The target is the UPF0102 protein DCE41_20520, from Cytophagales.

Target sequence: MGDQQKTGNQGEVLAQTFLERKGYTLEAKNYRYGKGEIDLVMRAADGWLVFVEVKARKNDFYGNPEQFVSRNQIRQIQKAAEGYLENNGWTPKIRFDIVAILLTNPPQLEHLEDAF

Starting nanobody, numbered sequentially along its chain: QVQLVETGGGLVQAGGSLRLSCAASGRTSSINFMAWFRQAPGTEREFVALISGLGVAIYADSVKGRFVISRDNDKNMAYLQMNSLKSEDTAIYYCGAGLSLRSGGLRSPEGIDYWGQGTQVTVSS

Backbone model:
């Protein structure tokens, strides 16, 4: 709980900074709707509304192939995105991205656009 | 510069399982992700699964919960475990490798920089 939350918070800061350098702007952080949560809601430079799941881990395990977003988590994220659209304005230009982070020094980041 | 070789295809009854392997050789340090696509006769090559360098897996909706992609970084291998196979899974399965994790390329053949020759998977009823 504590270590995982610290890793997640560190990863969210890194992901936001990384995306902002790519021209994204933050619209919401840790957006909750019902039981769903979206780590970052960003606006891409091309105008797409991007719902971002951040997957951060420590550098104890190289190339862990089982690191993925579960089907249940995807449903919860998609439901929260529907809530965001209802409350903040509907648009057809939406995308769900993953930012994966290995917390090495320096951190290694991957940005998987349109991941689900 | 990168060569990909698929193995593990074959004939299997519906409900059965197969495990595909993809061996990468050459300049493998440049690979950012490995993926599986498939193509049935008369169709376009369709995305099946992808695994990133940091181990994030992405699946097509049609295979979620049945297929598992994994990799072995030390051996430059990617694997596709296919369970609960259906007749509609019959296709040539292609391993792909991409050099960039860019928008519009991950789920589409245009995002793949190197292709294997493919391995046939046939699921009989």
């Amino acid at each position: 709980m504590g270590d995982q939350q610290k890793t997640g918070n560190q990863g969210e800061v890194l992901a936001q900074t990384f995306l902002e350098r790519k021209g994204y702007t933050l619209e919401a952080k840790n957006y909750r709707y019902g039981k769903g949560e979206i780590d970052l809601v960003m606006r891409a430079a091309d105008g797409w509304l991007v719902f971002v799941e951040v997957k951060a881990r420590k550098n104890d395990f190289y190339g862990n192939p089982e690191q993925f977003v579960s089907r249940n988590q995807i449903r919860q994220i998609q439901k929260a995105a529907e809530g965001y659209l209802e409350n903040n304005g509907w648009t057809p230009k939406i995308r769900f991205d993953i930012v994966a982070i290995l917390l090495t020094n320096p951190p290694q980041l991957e940005h998987l656009e349109d991941a689900f | 510069q990168v060569q990909l070789v698929e193995t593990g295809g074959g004939l299997v009854q519906a409900g059965g399982s197969l495990r595909l392997s993809c061996a990468a050789s050459g300049r493998t340090s440049s690979i950012n992700f490995m993926a599986w696509f498939r193509q049935a006769p008369g169709t376009e090559r369709e995305f099946v699964a992808l695994i990133s360098g940091l181990g994030v897996a992405i699946y097509a909706d049609s295979v979620k919960g049945r297929f598992v992609i994994s990799r072995d970084n030390d051996k430059n291998m990617a694997y596709l475990q296919m369970n609960s196979l259906k007749s509609e899974d019959t296709a040539i399965y292609y391993c792909g490798a991409g050099l960039s994790l860019r928008s519009g390329g991950l789920r589409s053949p245009e995002g793949i920089d190197y292709w294997g020759q493919g391995t046939q998977v046939t699921v009989s009823s």

Every structure and every change in binding described here comes from computation, not from measurement.

## Candidate 1: position 56

The starting nanobody is our template, the design each candidate must beat. Its Val56, in the CDR2 loop, packs against the target's Ile98 and Leu112. What does leucine in place of Val56 do to the predicted strength of the complex?

It weakens it. No reliable pose emerges, so we can only guess that leucine's shape suits this hydrophobic patch less well.

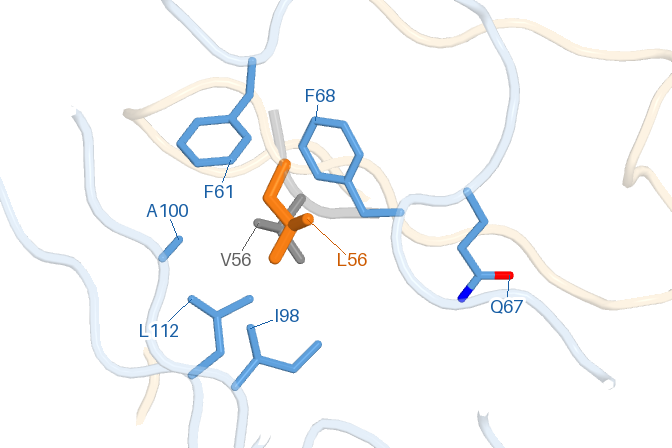
Leucine in place of Val56 near target Ile98 and Leu112, with the old side chain gray, the new one orange and target residues blue. In every panel, a dashed line is a polar contact in that particular model; the description keeps to bonds found in a majority of the models.

## Candidate 2: positions 56 and 107

The binder's Arg107, in CDR3, hydrogen-bonds to the backbone of target Ala115. If the binder carried leucine in place of Arg107, and arginine in place of the hydrophobic Val56, would predicted binding get stronger?

No, it would weaken sharply, with no dependable pose. A charge among nonpolar side chains and a lost hydrogen bond are both plausible costs.

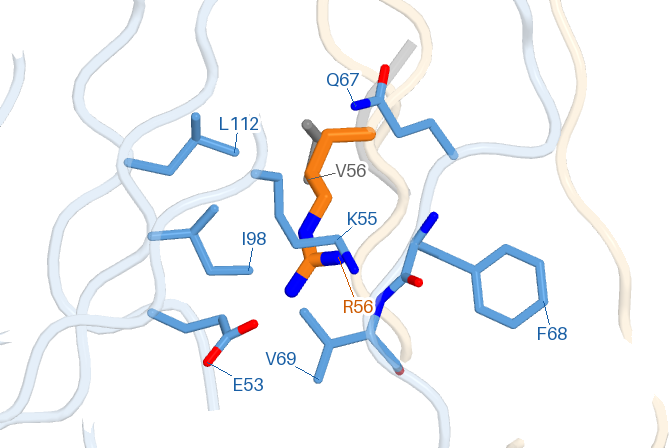
Arginine in place of Val56, overlaid on the template's pose near target Ile98 and Leu112.

## Candidate 3: positions 53 and 102

The binder's Gly53 makes a backbone hydrogen bond to target Glu110, while its Arg102 only grazes Glu113. With leucine in place of Gly53 and glutamate in place of Arg102, is the predicted binder stronger or weaker?

Stronger, and it becomes the template. Leu53 keeps the backbone bond. Glu102 forms a salt bridge with target Lys22 and packs against His111 and the like-charged Glu113. The binder's Leu101 gains a backbone bond to that Glu113, while its Ser103 lets go. The salt bridge may explain the gain, but neither mutation is tested alone.

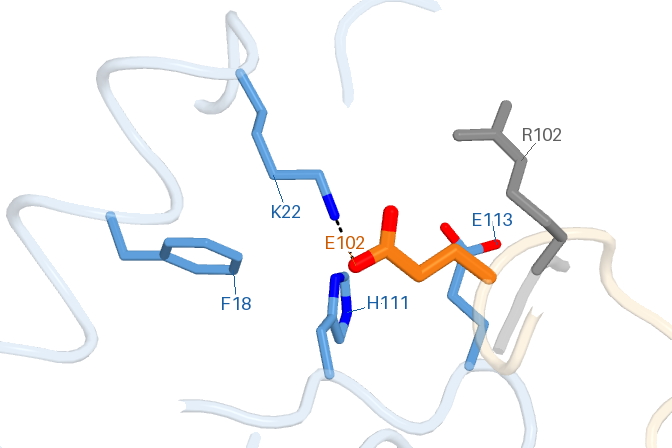
Glutamate in place of Arg102, with target Lys22, His111 and Glu113.

## Candidate 4: positions 52 and 105

The binder's Ser52 hydrogen-bonds to target Glu110, and its Gly105 brushes Asp114. In which direction do lysine in place of Ser52 and arginine in place of Gly105 push predicted binding?

Steeply downward, and the pose is uncertain. Positive charges near acidic residues sound attractive, but lysine may be too long for serine's spot.

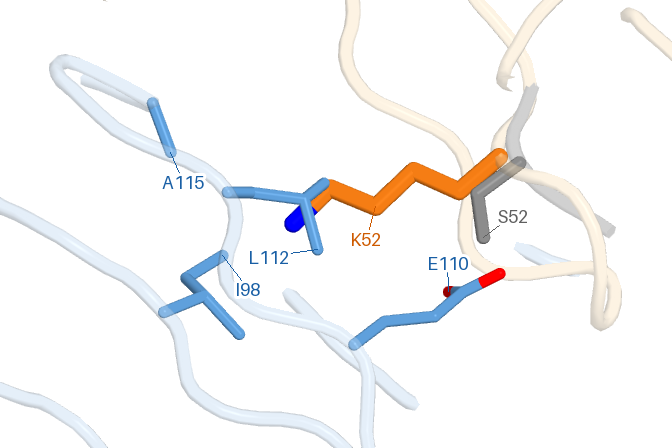
Lysine in place of Ser52, overlaid on the template's pose near target Glu110 and Leu112.

## Candidate 5: position 101

Besides its backbone bond to target Glu113, the binder's Leu101 packs against Glu110 and Leu112. What does isoleucine in place of Leu101 do to the modelled strength of the complex?

It weakens it. Only the Leu112 contact survives. Isoleucine branches closer to the backbone, which probably spoils the fit along this target strand.

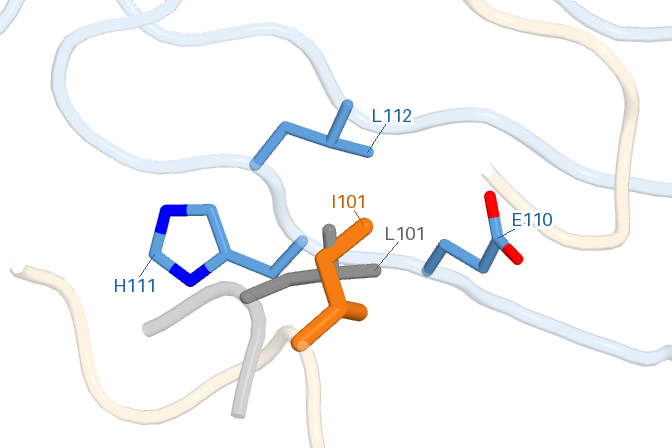
Isoleucine in place of Leu101, with target Glu110, His111 and Leu112.

## Candidate 6: positions 52 and 53

The binder's Ser52 and Leu53 both hydrogen-bond to target Glu110. With arginine in place of Ser52 and tyrosine in place of Leu53, would we expect stronger binding?

No, we would expect it to be far weaker. No trustworthy pose appears, perhaps because the larger side chains crowd Glu110.

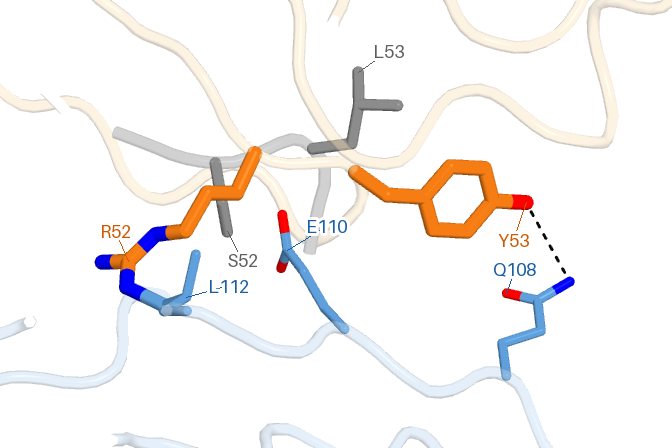
Arginine in place of Ser52 and tyrosine in place of Leu53, with target Gln108, Glu110 and Leu112.

## Candidate 7: position 54

The binder's Leu54 packs against target Ala100, Leu102, Gln108 and Glu110, and its backbone bonds to Arg57 and Glu110. Does phenylalanine in place of Leu54 make a stronger or weaker predicted binder?

A stronger one, which takes over as template. Phe54 gives up target Arg57, keeps the rest, reaches Leu109, and meets Phe61 through both packing and a backbone bond. The binder's Val56 now touches Phe61 too. The ring seems to draw this aromatic target loop into the interface.

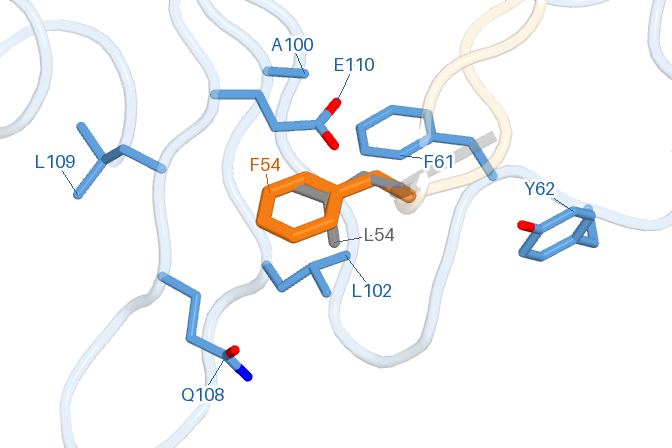
Phenylalanine in place of Leu54, with target Phe61, Ala100, Leu102 and Glu110.

## Candidate 8: positions 56, 59 and 101

The binder's Val56 now rests against target Phe61, Phe68 and Leu112, its Tyr59 skims Pro65, and its Leu101 holds Glu110, Leu112 and Glu113. Which way do isoleucine in place of Val56, glutamate in place of Tyr59 and isoleucine in place of Leu101 push computed binding?

Far downward, with no reliable pose. Ile101 is a suspect, having already done harm alone, but the other two cannot be judged from this.

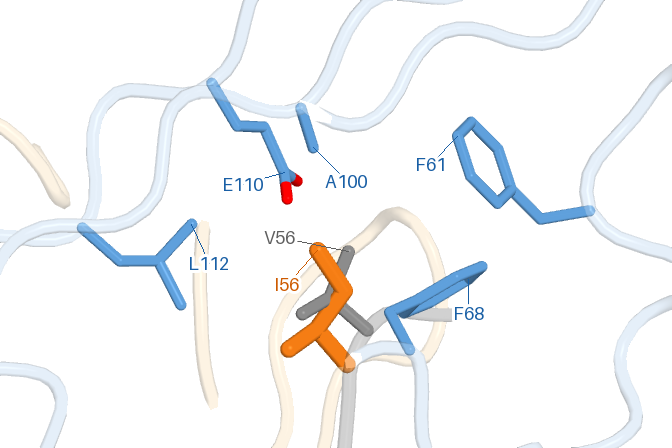
Isoleucine in place of Val56, with target Phe61, Phe68 and Leu112.

## Candidate 9: positions 55, 101 and 107

The binder's Gly55 lightly touches target Phe61 and Tyr62, and its Leu101 lies along Glu110 and Leu112. Its Arg107 now forms a salt bridge with Asp114 and packs against Ala115 and Phe116. What do phenylalanine in place of Gly55, lysine in place of Leu101 and leucine in place of Arg107 do to predicted binding?

They weaken it greatly, leaving the pose unresolved. Added bulk, a charge at a packing site and a lost salt bridge could each contribute.

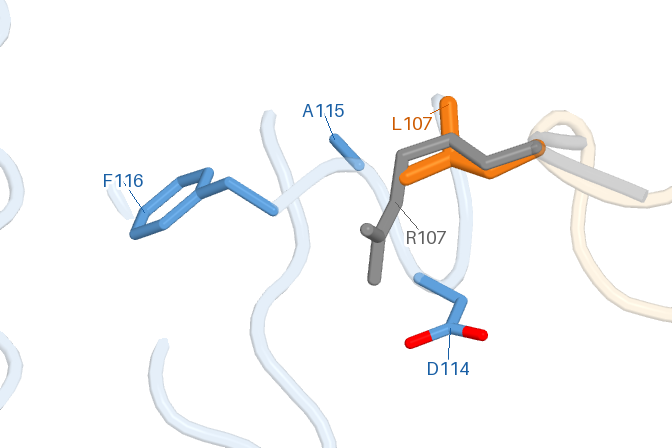
Leucine in place of Arg107, overlaid on the template's pose near target Asp114, Ala115 and Phe116.

## Candidate 10: positions 55, 102 and 104

The binder's Gly55 sits by target Phe61, its Glu102 pairs with Lys22, and its Gly104 grazes Glu113. Would leucine in place of Gly55, leucine in place of Glu102 and phenylalanine in place of Gly104 strengthen modelled binding?

No, it would fall a long way, and no convincing pose is found. Leucine cannot keep the salt bridge, and the loops may need their flexible glycines.

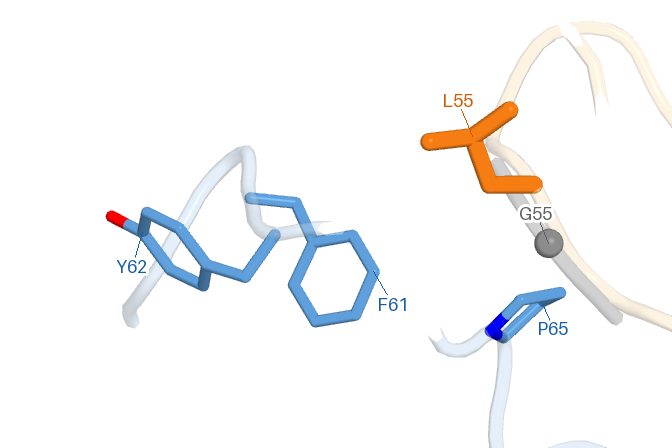
Leucine in place of Gly55, with target Phe61, Tyr62 and Pro65.

## Candidate 11: positions 53, 54 and 102

The binder's Leu53 backbone bonds to target Tyr62 and Glu110, its Phe54 holds Phe61, and its Glu102 pairs with Lys22. With glycine in place of Leu53, leucine in place of Phe54 and serine in place of Glu102, is the predicted binder stronger or weaker?

Weaker. The pose shifts, these contacts with Tyr62 and Phe61 disappear, and Ser102 hardly reaches Lys22. The losses probably share the blame.

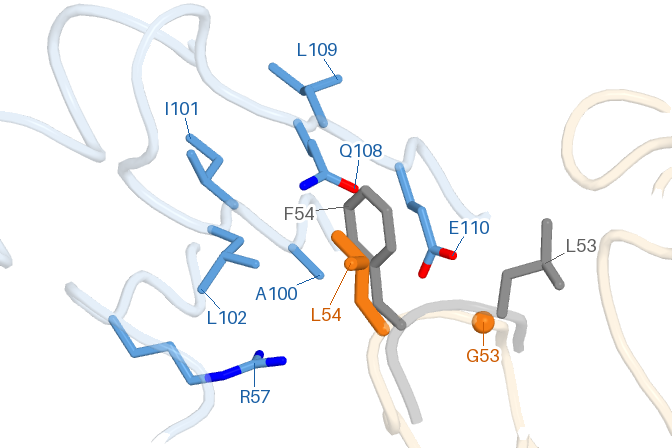
Leucine in place of Phe54 and glycine in place of Leu53, with target Arg57, Leu102 and Glu110.

## Candidate 12: positions 56, 59 and 105

The binder's Val56 touches target Phe61, Phe68 and Leu112, its Tyr59 skims Pro65, and its Gly105 has no steady partner. Where do isoleucine in place of Val56, glutamate in place of Tyr59 and arginine in place of Gly105 push predicted binding?

Far upward, giving a new template. Ile56 packs against target Phe61, Ala100 and Leu112, and Glu59 against Phe68. The backbones of binder Gly55 and Ala57 bond to target Gln67, suggesting a better-seated CDR2. Candidate 8 shares two of these mutations, so dropping Ile101, adding Arg105 or both must matter. Arg105 has no steady target contact to explain a role.

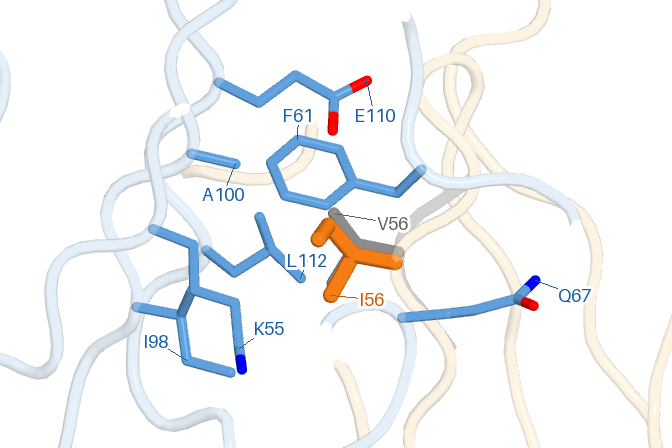
Isoleucine in place of Val56, with target Phe61, Ala100 and Leu112.

## Candidate 13: position 54

The binder's Phe54 still spans target Phe61 and the patch around Ala100 and Leu102. What does leucine in place of Phe54, alone, do to the computed strength of the complex?

It weakens it. Leucine keeps that patch and regains the backbone bond to target Arg57, but loses Phe61. This supports the idea that the ring earns its place by engaging Phe61.

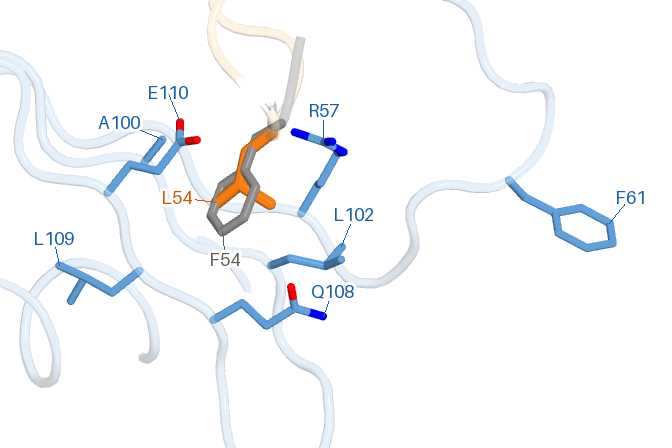
Leucine in place of Phe54, with target Arg57, Phe61, Ala100 and Leu102.

## Candidate 14: position 55

The binder's Gly55 backbone bonds to target Gln67. With glutamine in place of Gly55, would predicted binding get stronger?

No, it would weaken severely. Gln55 loses that bond and merely brushes target Phe68, while binder residues 52 to 54 lose their backbone bonds to Phe61 and Tyr62. The loop probably needs glycine's small size or backbone freedom.

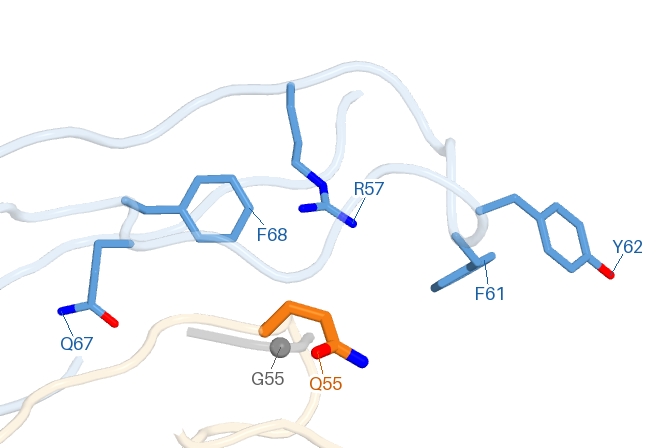
Glutamine in place of Gly55, with target Phe61, Tyr62, Gln67 and Phe68.

## Candidate 15: positions 102 and 107

The binder's Glu102 and Arg107 form salt bridges with target Lys22 and Asp114, respectively. Do asparagine in place of Glu102 and leucine in place of Arg107 make a stronger or weaker predicted binder?

A much weaker one, without a dependable pose. Removing both charges likely loosens CDR3, though their shares cannot be separated.

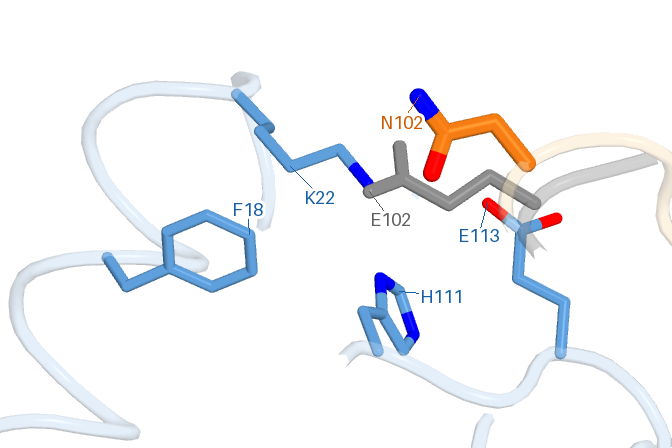
Asparagine in place of Glu102, overlaid on the template's pose near target Lys22, His111 and Glu113.

## Candidate 16: positions 52, 53 and 55

The binder's Ser52 and Leu53 hydrogen-bond to target Tyr62 and Glu110, and its Gly55 to Gln67. In which direction do lysine in place of Ser52, lysine in place of Leu53 and proline in place of Gly55 push modelled binding?

Sharply downward, with no settled pose. Proline restricts the backbone and lacks an amide hydrogen, and the lysines may crowd the loop.

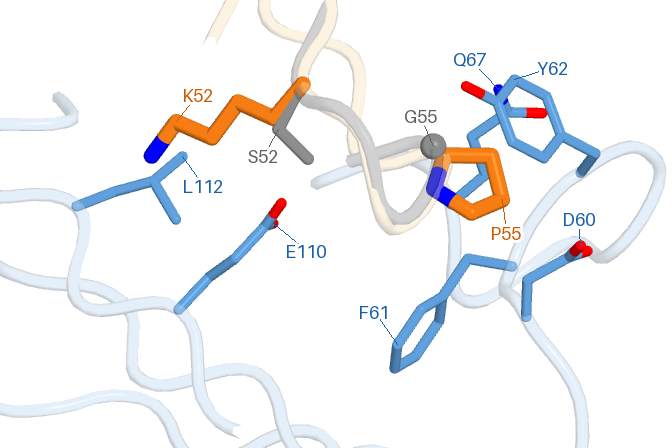
Lysine in place of Ser52 and proline in place of Gly55, overlaid on the template's pose near target Tyr62, Gln67 and Glu110.

## What this target asks of a binder

The best design is candidate 12, carrying Leu53, Phe54, Ile56, Glu59, Glu102 and Arg105. Its interface is modelled with confidence, and its predicted binding is far stronger than the starting nanobody's.

Final sequence: QVQLVETGGGLVQAGGSLRLSCAASGRTSSINFMAWFRQAPGTEREFVALISLFGIAIEADSVKGRFVISRDNDKNMAYLQMNSLKSEDTAIYYCGAGLSLESGRLRSPEGIDYWGQGTQVTVSS

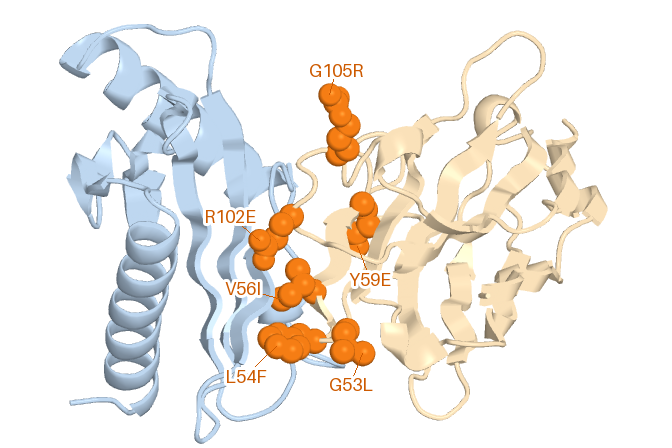
The final complex, with the target pale blue, the binder pale orange and the side chains that differ from the start as orange spheres.

In the binder's CDR2, the predictions favor an aromatic ring at 54 and a β-branched hydrophobic side chain at 56, meeting target Phe61, Ala100, Leu102 and Leu112. They favor glycine at 55, apparently preserving backbone bonds to target Phe61, Tyr62 and Gln67, and a small hydrogen-bonding serine at 52 for target Glu110.

In CDR3, they favor leucine at 101 against target Leu112, an acid at 102 for target Lys22, and arginine at 107 for target Asp114. The evidence for 52, 102 and 107 comes only from combined mutations, as does that for Leu53, Ile56, Glu59 and Arg105.

The predictions argue against any side chain tried at 55, long basic residues at 52, leucine or arginine at 56, isoleucine at 101, and giving up the CDR3 salt bridges. Even a swap between similar hydrophobic residues matters here, so shape deserves as much attention as chemistry.